# Notebook: a nanobody against an actinomycete glyoxalase

The target is a glyoxalase from Actinomycetes. The binder is a nanobody, and each chain is numbered sequentially from its first residue.

Target sequence: MFKTVLTVVEDLAAAKAAWSAILGDPSTDSPYYVGWTDGDHEVGLTPVQDPADKGSVAYWHTSDIDAAMSGVVDAGGSRVKEPQDVGGGRLVAVVADPEGNRIGLIQDPA

Starting nanobody, the first template: QVQLVETGGGLVQPGGSLRLSCTASGFNDKKYYSTWYRQAPGKQRELVAVISRAAIPINYTDSVRGRFTISRDNTKNMVYLQMNSLKPEDTAVYYCNVDDTDSWGQGTQVTVSS

Computed backbone of the complex, before any changes:
Amino acid sequence: MFKTVLTVVEDLAAAKAAWSAILGDPSTDSPYYVGWTDGDHEVGLTPVQDPADKGSVAYWHTSDIDAAMSGVVDAGGSRVKEPQDVGGGRLVAVVADPEGNRIGLIQDPA
Amino acid sequence: QVQLVETGGGLVQPGGSLRLSCTASGFNDKKYYSTWYRQAPGKQRELVAVISRAAIPINYTDSVRGRFTISRDNTKNMVYLQMNSLKPEDTAVYYCNVDDTDSWGQGTQVTVSS
């Protein structure tokens, strides 16, 4: 279900220190990506490039990404990034709730 | 030892498109994020795009945002860069990398000229 949280930050070193206090040493530690993995789960940090991307997005698996996105819109949310094949048939999208909180969606091929 | 092979470069007119591919071998499949870099003659290598372990595109350098799309097939250890609306300033040798390994491929030349 829940597998990945990606956080876009202004100060990568400060965020790394804060997340390391909880997660321990990162498994990847570079100037443009700091990541932790635990089984299938990933936490990632990256420096902001577009201010609109700042903040955290948690990615949830769904069996029907179009239905999930439509349901969020029907509830008063919005589509932020349309479904995109990110390789091998995996689709990734982003929606927002009515207050603008972003929710990531992943659909793997059947 | 990690081995990286970039393909798909070529000569293209401004406004054109190319799709680059990167085949990675000789590494642990559990290693994770992938990157594209480029290097123009006389310039230092610069980051182009980053994709997470889950194949979620994370970041693009400003000059390519909205024009380039990074993707990866998790089942084949292949990373792609779709380049649309190409400009002369995109002319460079393009390199992929996985998990910031010190190993580099030969790169693939992209030339955008009128």

The structures and the effects on binding below are computed, not measured; each verdict reflects how a structure prediction model judged the interface.

## CDR2 and the CDR1 tyrosine

The R53K and N59Y edits, both in CDR2, were predicted to spare affinity for the target, and the template stayed as it was. In the template, the R53 side chain packed on target T37 and hydrogen-bonded to the backbone of G39, while its own backbone bonded to E42. K53 lost both bonds but packed on T37 and E42. N59 had bonded to T46 and the P47 backbone; Y59 packed on Y32 and Q49 instead. Lysine keeps arginine's positive charge, which may help it sit beside acidic E42.

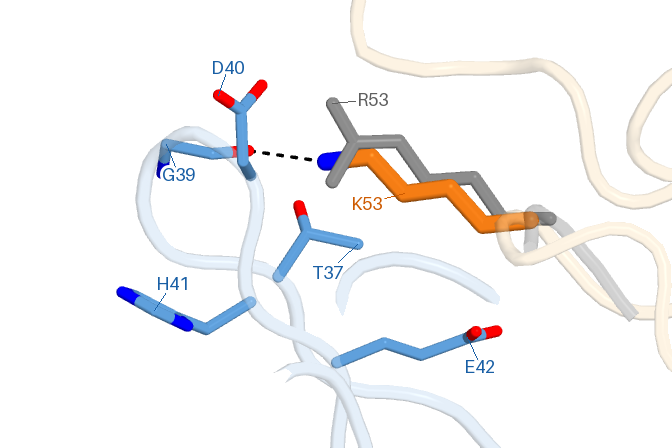
R53K near target residues T37, G39, D40, H41 and E42, with the old side chain in gray, the new one in orange and the target in blue. Each close-up shows one of several predicted models, with close polar atoms joined by dashes; some don't hold up in repeat predictions, and the text doesn't count them.

Scoring Y33S with S52R suggested poorer predicted binding to the target, so neither edit was kept. In the template, Y33 of CDR1 packed on the target's T28 and Y33 and hydrogen-bonded to S30, while S52 of CDR2 packed on L6. The model could not place either replacement reliably, so there are no new contacts to compare. One possible cost is R52, which brings bulk and charge to a spot where a small serine had met a greasy leucine.

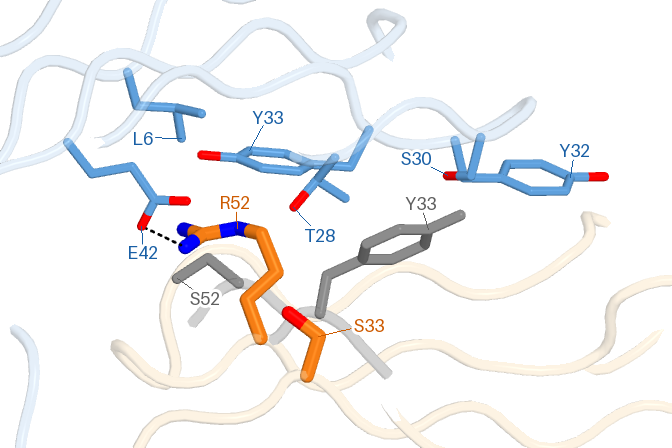
Y33S and S52R beside target residues L6, T28, S30, Y32, Y33 and E42.

For the variant carrying Y33G and S52G, predicted binding deteriorated versus the template, which was retained. The same contacts were at stake: binder Y33 against T28, S30 and Y33 of the target, and S52 against L6. Again the model gave no dependable placement for either new residue. Glycine has no side chain to offer at either position, a likely handicap, though the pair does not show which loss mattered more.

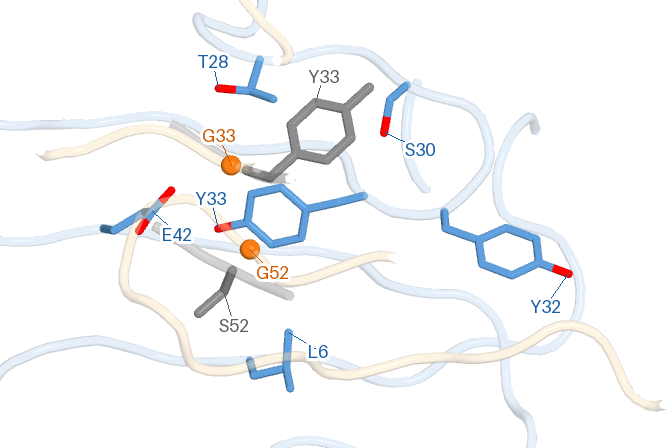
Y33G and S52G beside target residues L6, T28, S30, Y32, Y33 and E42.

The S52G and R53Q variant's predicted affinity probably stayed level with the template's, and the template did not change. G52 made no lasting contact with the target. Q53 only grazed T28, T37 and E42, without the bonds R53 had made to G39 and E42, and framework residue R65 stopped packing on Q49. With so much contact lost at no predicted cost, these interactions appear to contribute little.

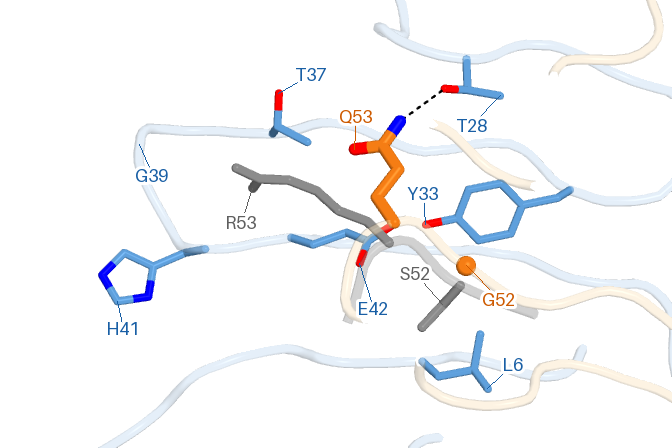
S52G and R53Q near target residues L6, T28, Y33, T37, G39, H41 and E42.

The A54S and I58R edits in CDR2 were predicted to spare affinity for the target; the template was kept. S54 hydrogen-bonded to E42 through its side chain and kept the backbone bond to R90. R58 left Y33 and T46, where I58 had packed, and lay against V86. The whole pose shifted: the binder's S52 and P57 gained packing on the target's Y33, and P57 also on L6, while binder Y33 lost its packing on that tyrosine and R53 lost its bonds to G39 and E42. Gains and losses may roughly cancel.

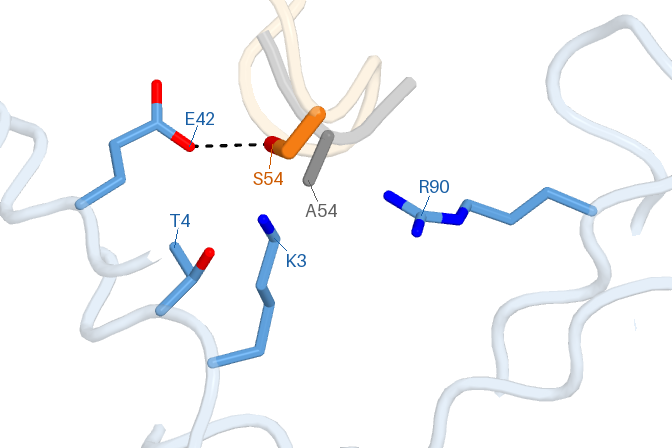
A54S near target residues K3, T4, E42 and R90.

Scoring I56V with P57N, neighbors in CDR2, suggested better predicted binding to the target, and both edits were carried forward into a new template. I56 had packed on T4, L6, Y59 and V92; V56 kept all but L6 and added I106. P57 had touched only V86, whereas N57 packed on L6, Y33 and T46 and hydrogen-bonded to T46. Backbone bonds from R53 and A54 to E42 were lost. The polar asparagine can bond with T46 as proline's side chain cannot, a plausible part of the gain, but the two edits were not separated.

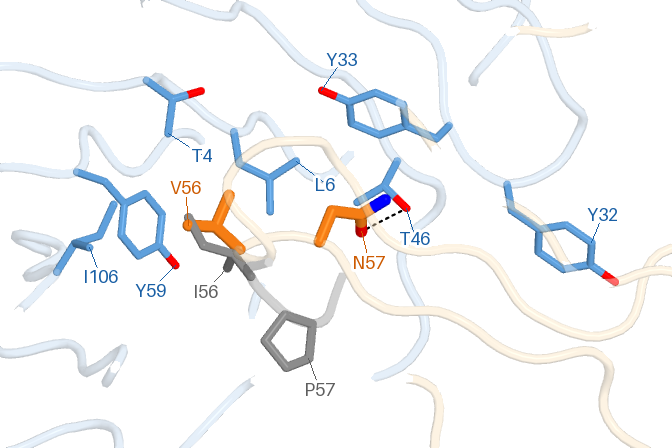
I56V and P57N among target residues T4, L6, Y32, Y33, T46, Y59 and I106.

## S52, its neighbors and CDR3

For the variant with S52A and D99P, predicted binding deteriorated sharply versus the template, which stayed in place. S52 now packed on the target's Y33, and D99 of CDR3 lightly touched T28. Neither A52 nor P99 could be placed with any certainty. The D99P edit removes a negative charge, one possible cost, but the contacts cannot divide the blame.

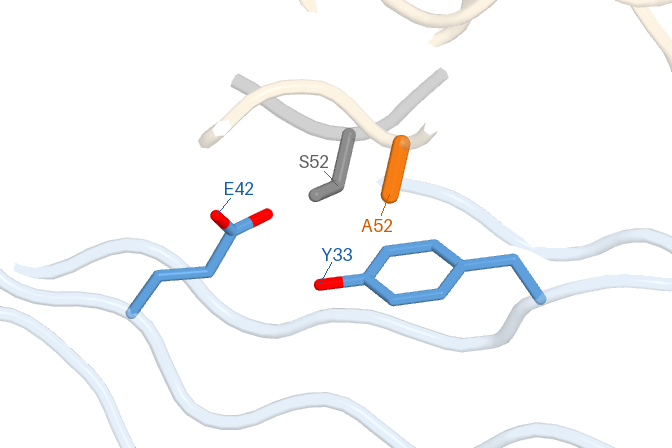
S52A near target residues Y33 and E42.

The Y33R and S52N variant's predicted affinity probably sank far below the template's, and the edits were dropped. Binder Y33 had been packing on T28, S30 and Y33 and bonding to S30; S52 had packed on Y33. Both new side chains were left without a trustworthy position. Arginine swaps an aromatic ring for a long, charged chain, which may suit this patch poorly.

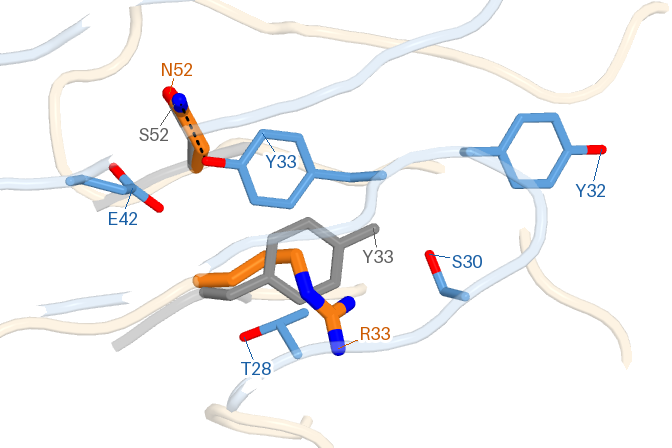
Y33R and S52N near target residues T28, S30, Y32, Y33 and E42.

The I58V and D99H edits together were predicted to compromise affinity for the target, and the template was retained. I58 had been packing on V86, and D99 just reached T28. The model was unsure of both replacements. As with proline, histidine at 99 gives up aspartate's full negative charge, a possible reason, though I58V could equally have contributed.

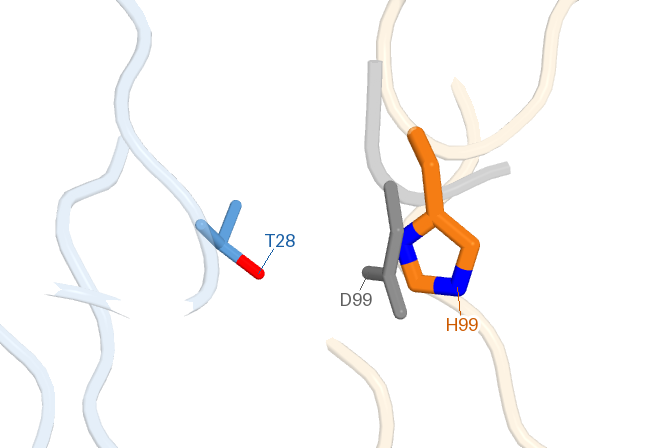
D99H near target residue T28.

Scoring Y33F with R53G suggested unchanged predicted binding to the target, and the template stood. F33 kept its packing on T28 and Y33 but lost the contacts with S30, including the hydrogen bond, since phenylalanine has no hydroxyl. R53 had only brushed E42 and R90, and G53 still brushed E42. A54 gained a backbone bond to E42. The bond to S30 therefore looks dispensable, at least in this pairing.

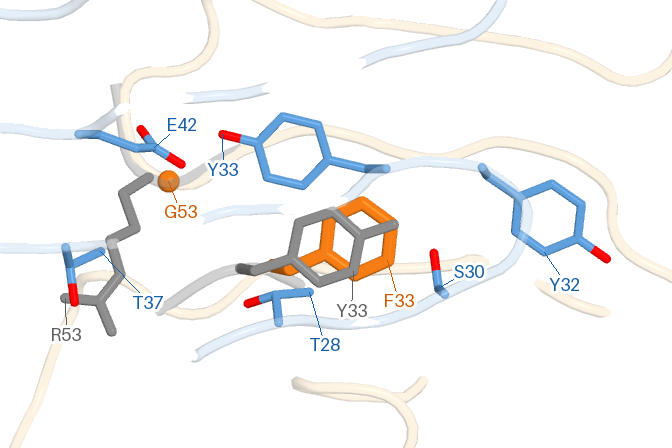
Y33F and R53G near target residues T28, S30, Y32, Y33, T37 and E42.

## CDR2 from S52 to L57

For the variant with R53A and N57L, predicted binding improved over the template, and both edits were carried forward. A53 retained a light touch on E42 but no longer reached R90. L57 packed on the same L6, Y33 and T46 as N57 had, without the hydrogen bond to T46, and V56 lost its packing on V92. Leucine's nonpolar side chain may simply suit L6 and Y33 better than asparagine, though R53A could share the credit.

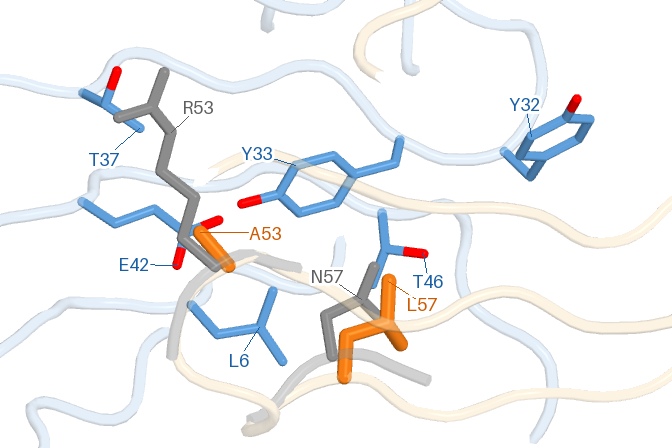
R53A and N57L near target residues L6, Y32, Y33, T37, E42 and T46.

The S52T and V56L variant's predicted affinity probably sank far below the template's, and the template was kept. T52 still packed on Y33. L56 held T4, Y59 and I106, exchanging L6 for V92, and D99 lost a hydrogen bond to T28. These modest changes hardly account for so large a drop. Both edits add bulk, which may be unwelcome in this part of the interface.

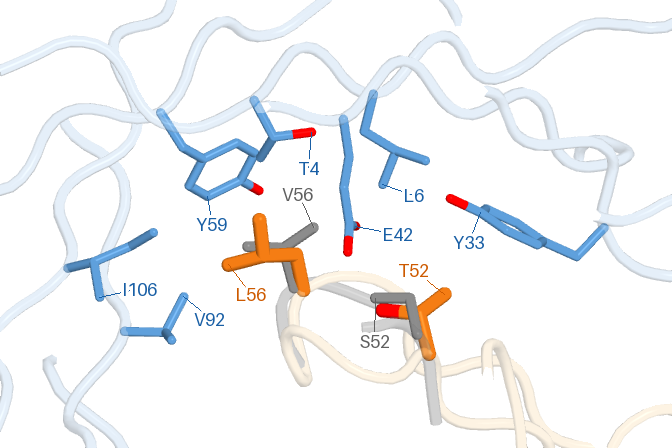
S52T and V56L near target residues T4, L6, Y33, E42, Y59, V92 and I106.

The S52A and A54I edits were predicted to compromise affinity for the target severely, so neither was kept. S52 had packed on Y33, and the backbone of A54 had bonded to E42 and R90. No reliable placement emerged for A52 or I54. Isoleucine is much larger than alanine and may crowd a position that sits close to the target, but S52A was changed at the same time.

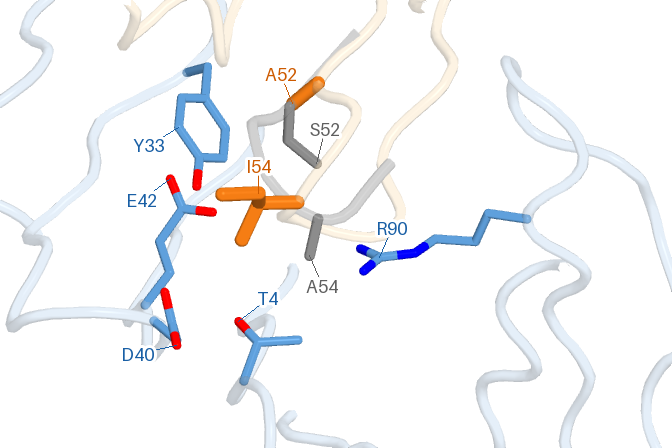
S52A and A54I near target residues T4, Y33, D40, E42 and R90.

Scoring A54S with A55G suggested unchanged predicted binding to the target, and the template stayed. S54 kept the backbone bonds to E42 and R90 and added a side-chain bond to E42. A55 had packed on V86; G55 merely skimmed V86 and V92, while V56 regained V92. Both replacements are small, which may be why the site tolerated them.

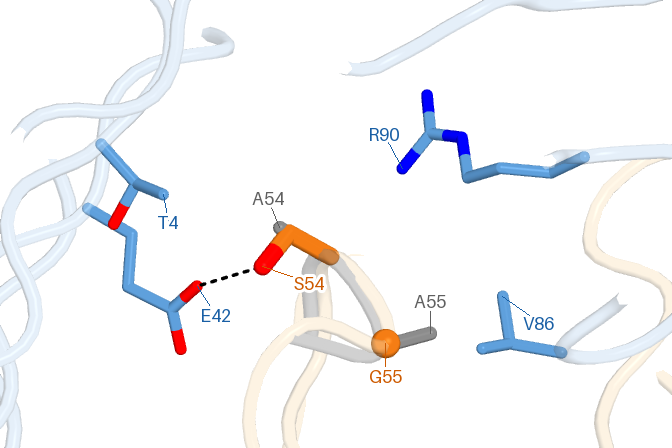
A54S and A55G near target residues T4, E42, V86 and R90.

## Positions 33 and 58

For the variant with Y33T in CDR1 and I58Q in CDR2, predicted binding improved greatly over the template, and both edits were carried forward. T33 packed on T28 and Y33, just as the binder's tyrosine had. Q58 only grazed V86, where I58 had packed. Elsewhere, V50 gained packing on Y33, V56 on V92, and the N59 side chain bonded to the backbone of Y32. Those gains may contribute, but they do not clearly explain so large an effect or which edit drove it.

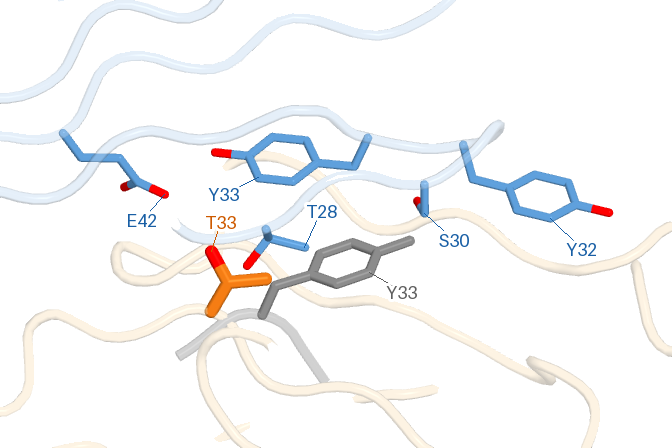
Y33T near target residues T28, S30, Y32, Y33 and E42.

## The edges of the paratope

The V50Y and N59W variant's predicted affinity probably sank far below the template's, and the template was retained. Y50 packed on Y32 and Y33 and bonded to T46 and the Y32 backbone, more than V50 had managed. W59 packed on Y32 and Q49 and bonded to Q49, but lost N59's bond to the Y32 backbone; T61 also lost its bond to Y32. On contacts alone the fall is surprising. Two large aromatic side chains may be too bulky together here.

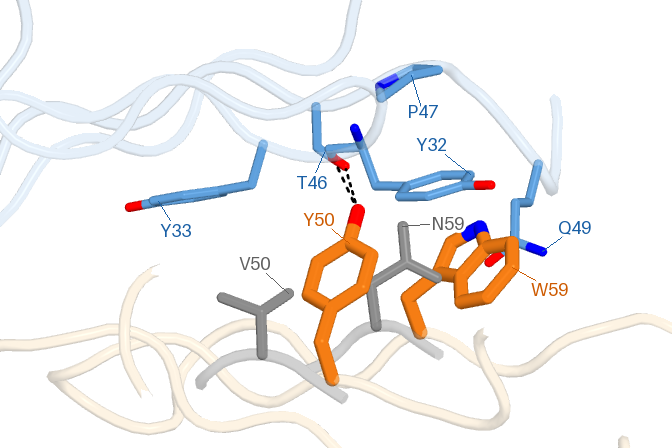
V50Y and N59W near target residues Y32, Y33, T46, P47 and Q49.

The A55N and V56I edits were predicted to compromise affinity for the target severely, and the template did not change. N55 kept its packing on V86 and added a bond to that residue's backbone. I56, though, held only T4, Y59 and I106, losing L6 and V92. A54 lost its packing on T4, R72 its backbone bond with V86, and D73 its packing on G88. The added bulk may have disturbed this neighborhood, outweighing the new bond.

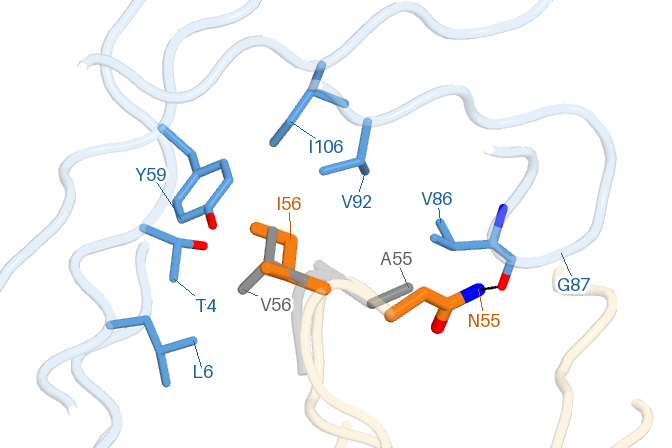
A55N and V56I near target residues T4, L6, Y59, V86, G87, V92 and I106.

Scoring K31T with A55Y suggested much poorer predicted binding to the target, and the template stood. K31 of CDR1 had lightly touched T37 and D40; T31 did likewise, also brushing K3 and G39. Y55 packed on V86, G87 and R90, more than A55 had, while the R72 backbone bond moved from V86 to G88. The K31T edit removes a positive charge near acidic D40, a possible cost, but the contacts do not settle the matter.

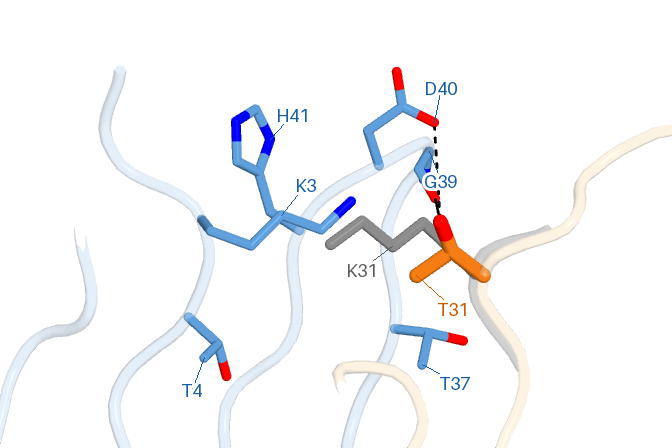
K31T near target residues K3, T4, T37, G39, D40 and H41.

The best design is therefore the one that introduced Y33T and I58Q. Relative to the start it carries Y33T, R53A, I56V, P57L and I58Q, and its predicted binding is far better.

Final nanobody: QVQLVETGGGLVQPGGSLRLSCTASGFNDKKYTSTWYRQAPGKQRELVAVISAAAVLQNYTDSVRGRFTISRDNTKNMVYLQMNSLKPEDTAVYYCNVDDTDSWGQGTQVTVSS

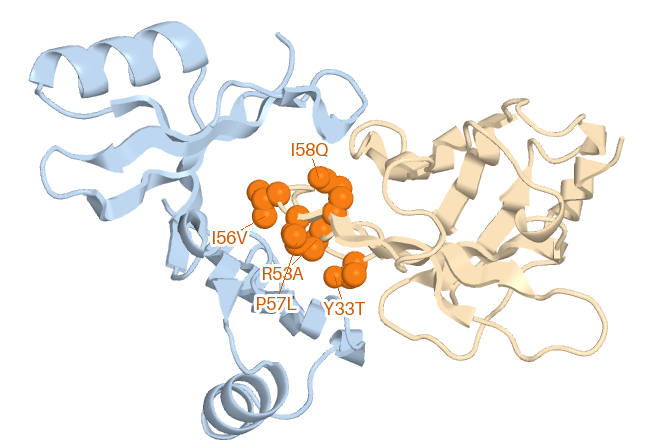
The whole final complex, with the target in pale blue, the binder in pale orange and the side chains that differ from the start as orange spheres.

## What this target wants from a binder

The predictions favor a CDR2 that lays small and medium nonpolar side chains along the target. Binder position 56 reaches T4, L6, Y59, V92 and I106, and valine is the favored choice; leucine and isoleucine each appeared in variants that fell far behind. Position 57 does best with leucine against L6, Y33 and T46. Both preferences come from paired edits.

Positions 54 and 55 favor small residues. Alanine or serine at 54 keeps the backbone bond to R90, with E42 bonded by backbone or side chain, and alanine or glycine serves at 55. Larger residues at either position came only in losing pairs. Position 53 needs no charge: lysine, glutamine and glycine were all tolerated, and alanine was part of a gain.

At position 33, threonine against T28 and Y33 is favored, and phenylalanine matched tyrosine; serine, glycine and arginine all came in losing pairs. Serine is the safest choice at 52, where only glycine, paired with R53Q, held level. Glutamine at 58 belongs to the best design, though its own share is unknown.

At the edges, the predictions favor keeping V50, N59, K31 and D99. Tyrosine at 59 was tolerated early on, but tryptophan there, alongside V50Y, was not. Above all, extra contacts are no guarantee: several variants gained packing or hydrogen bonds and were still predicted to bind far worse.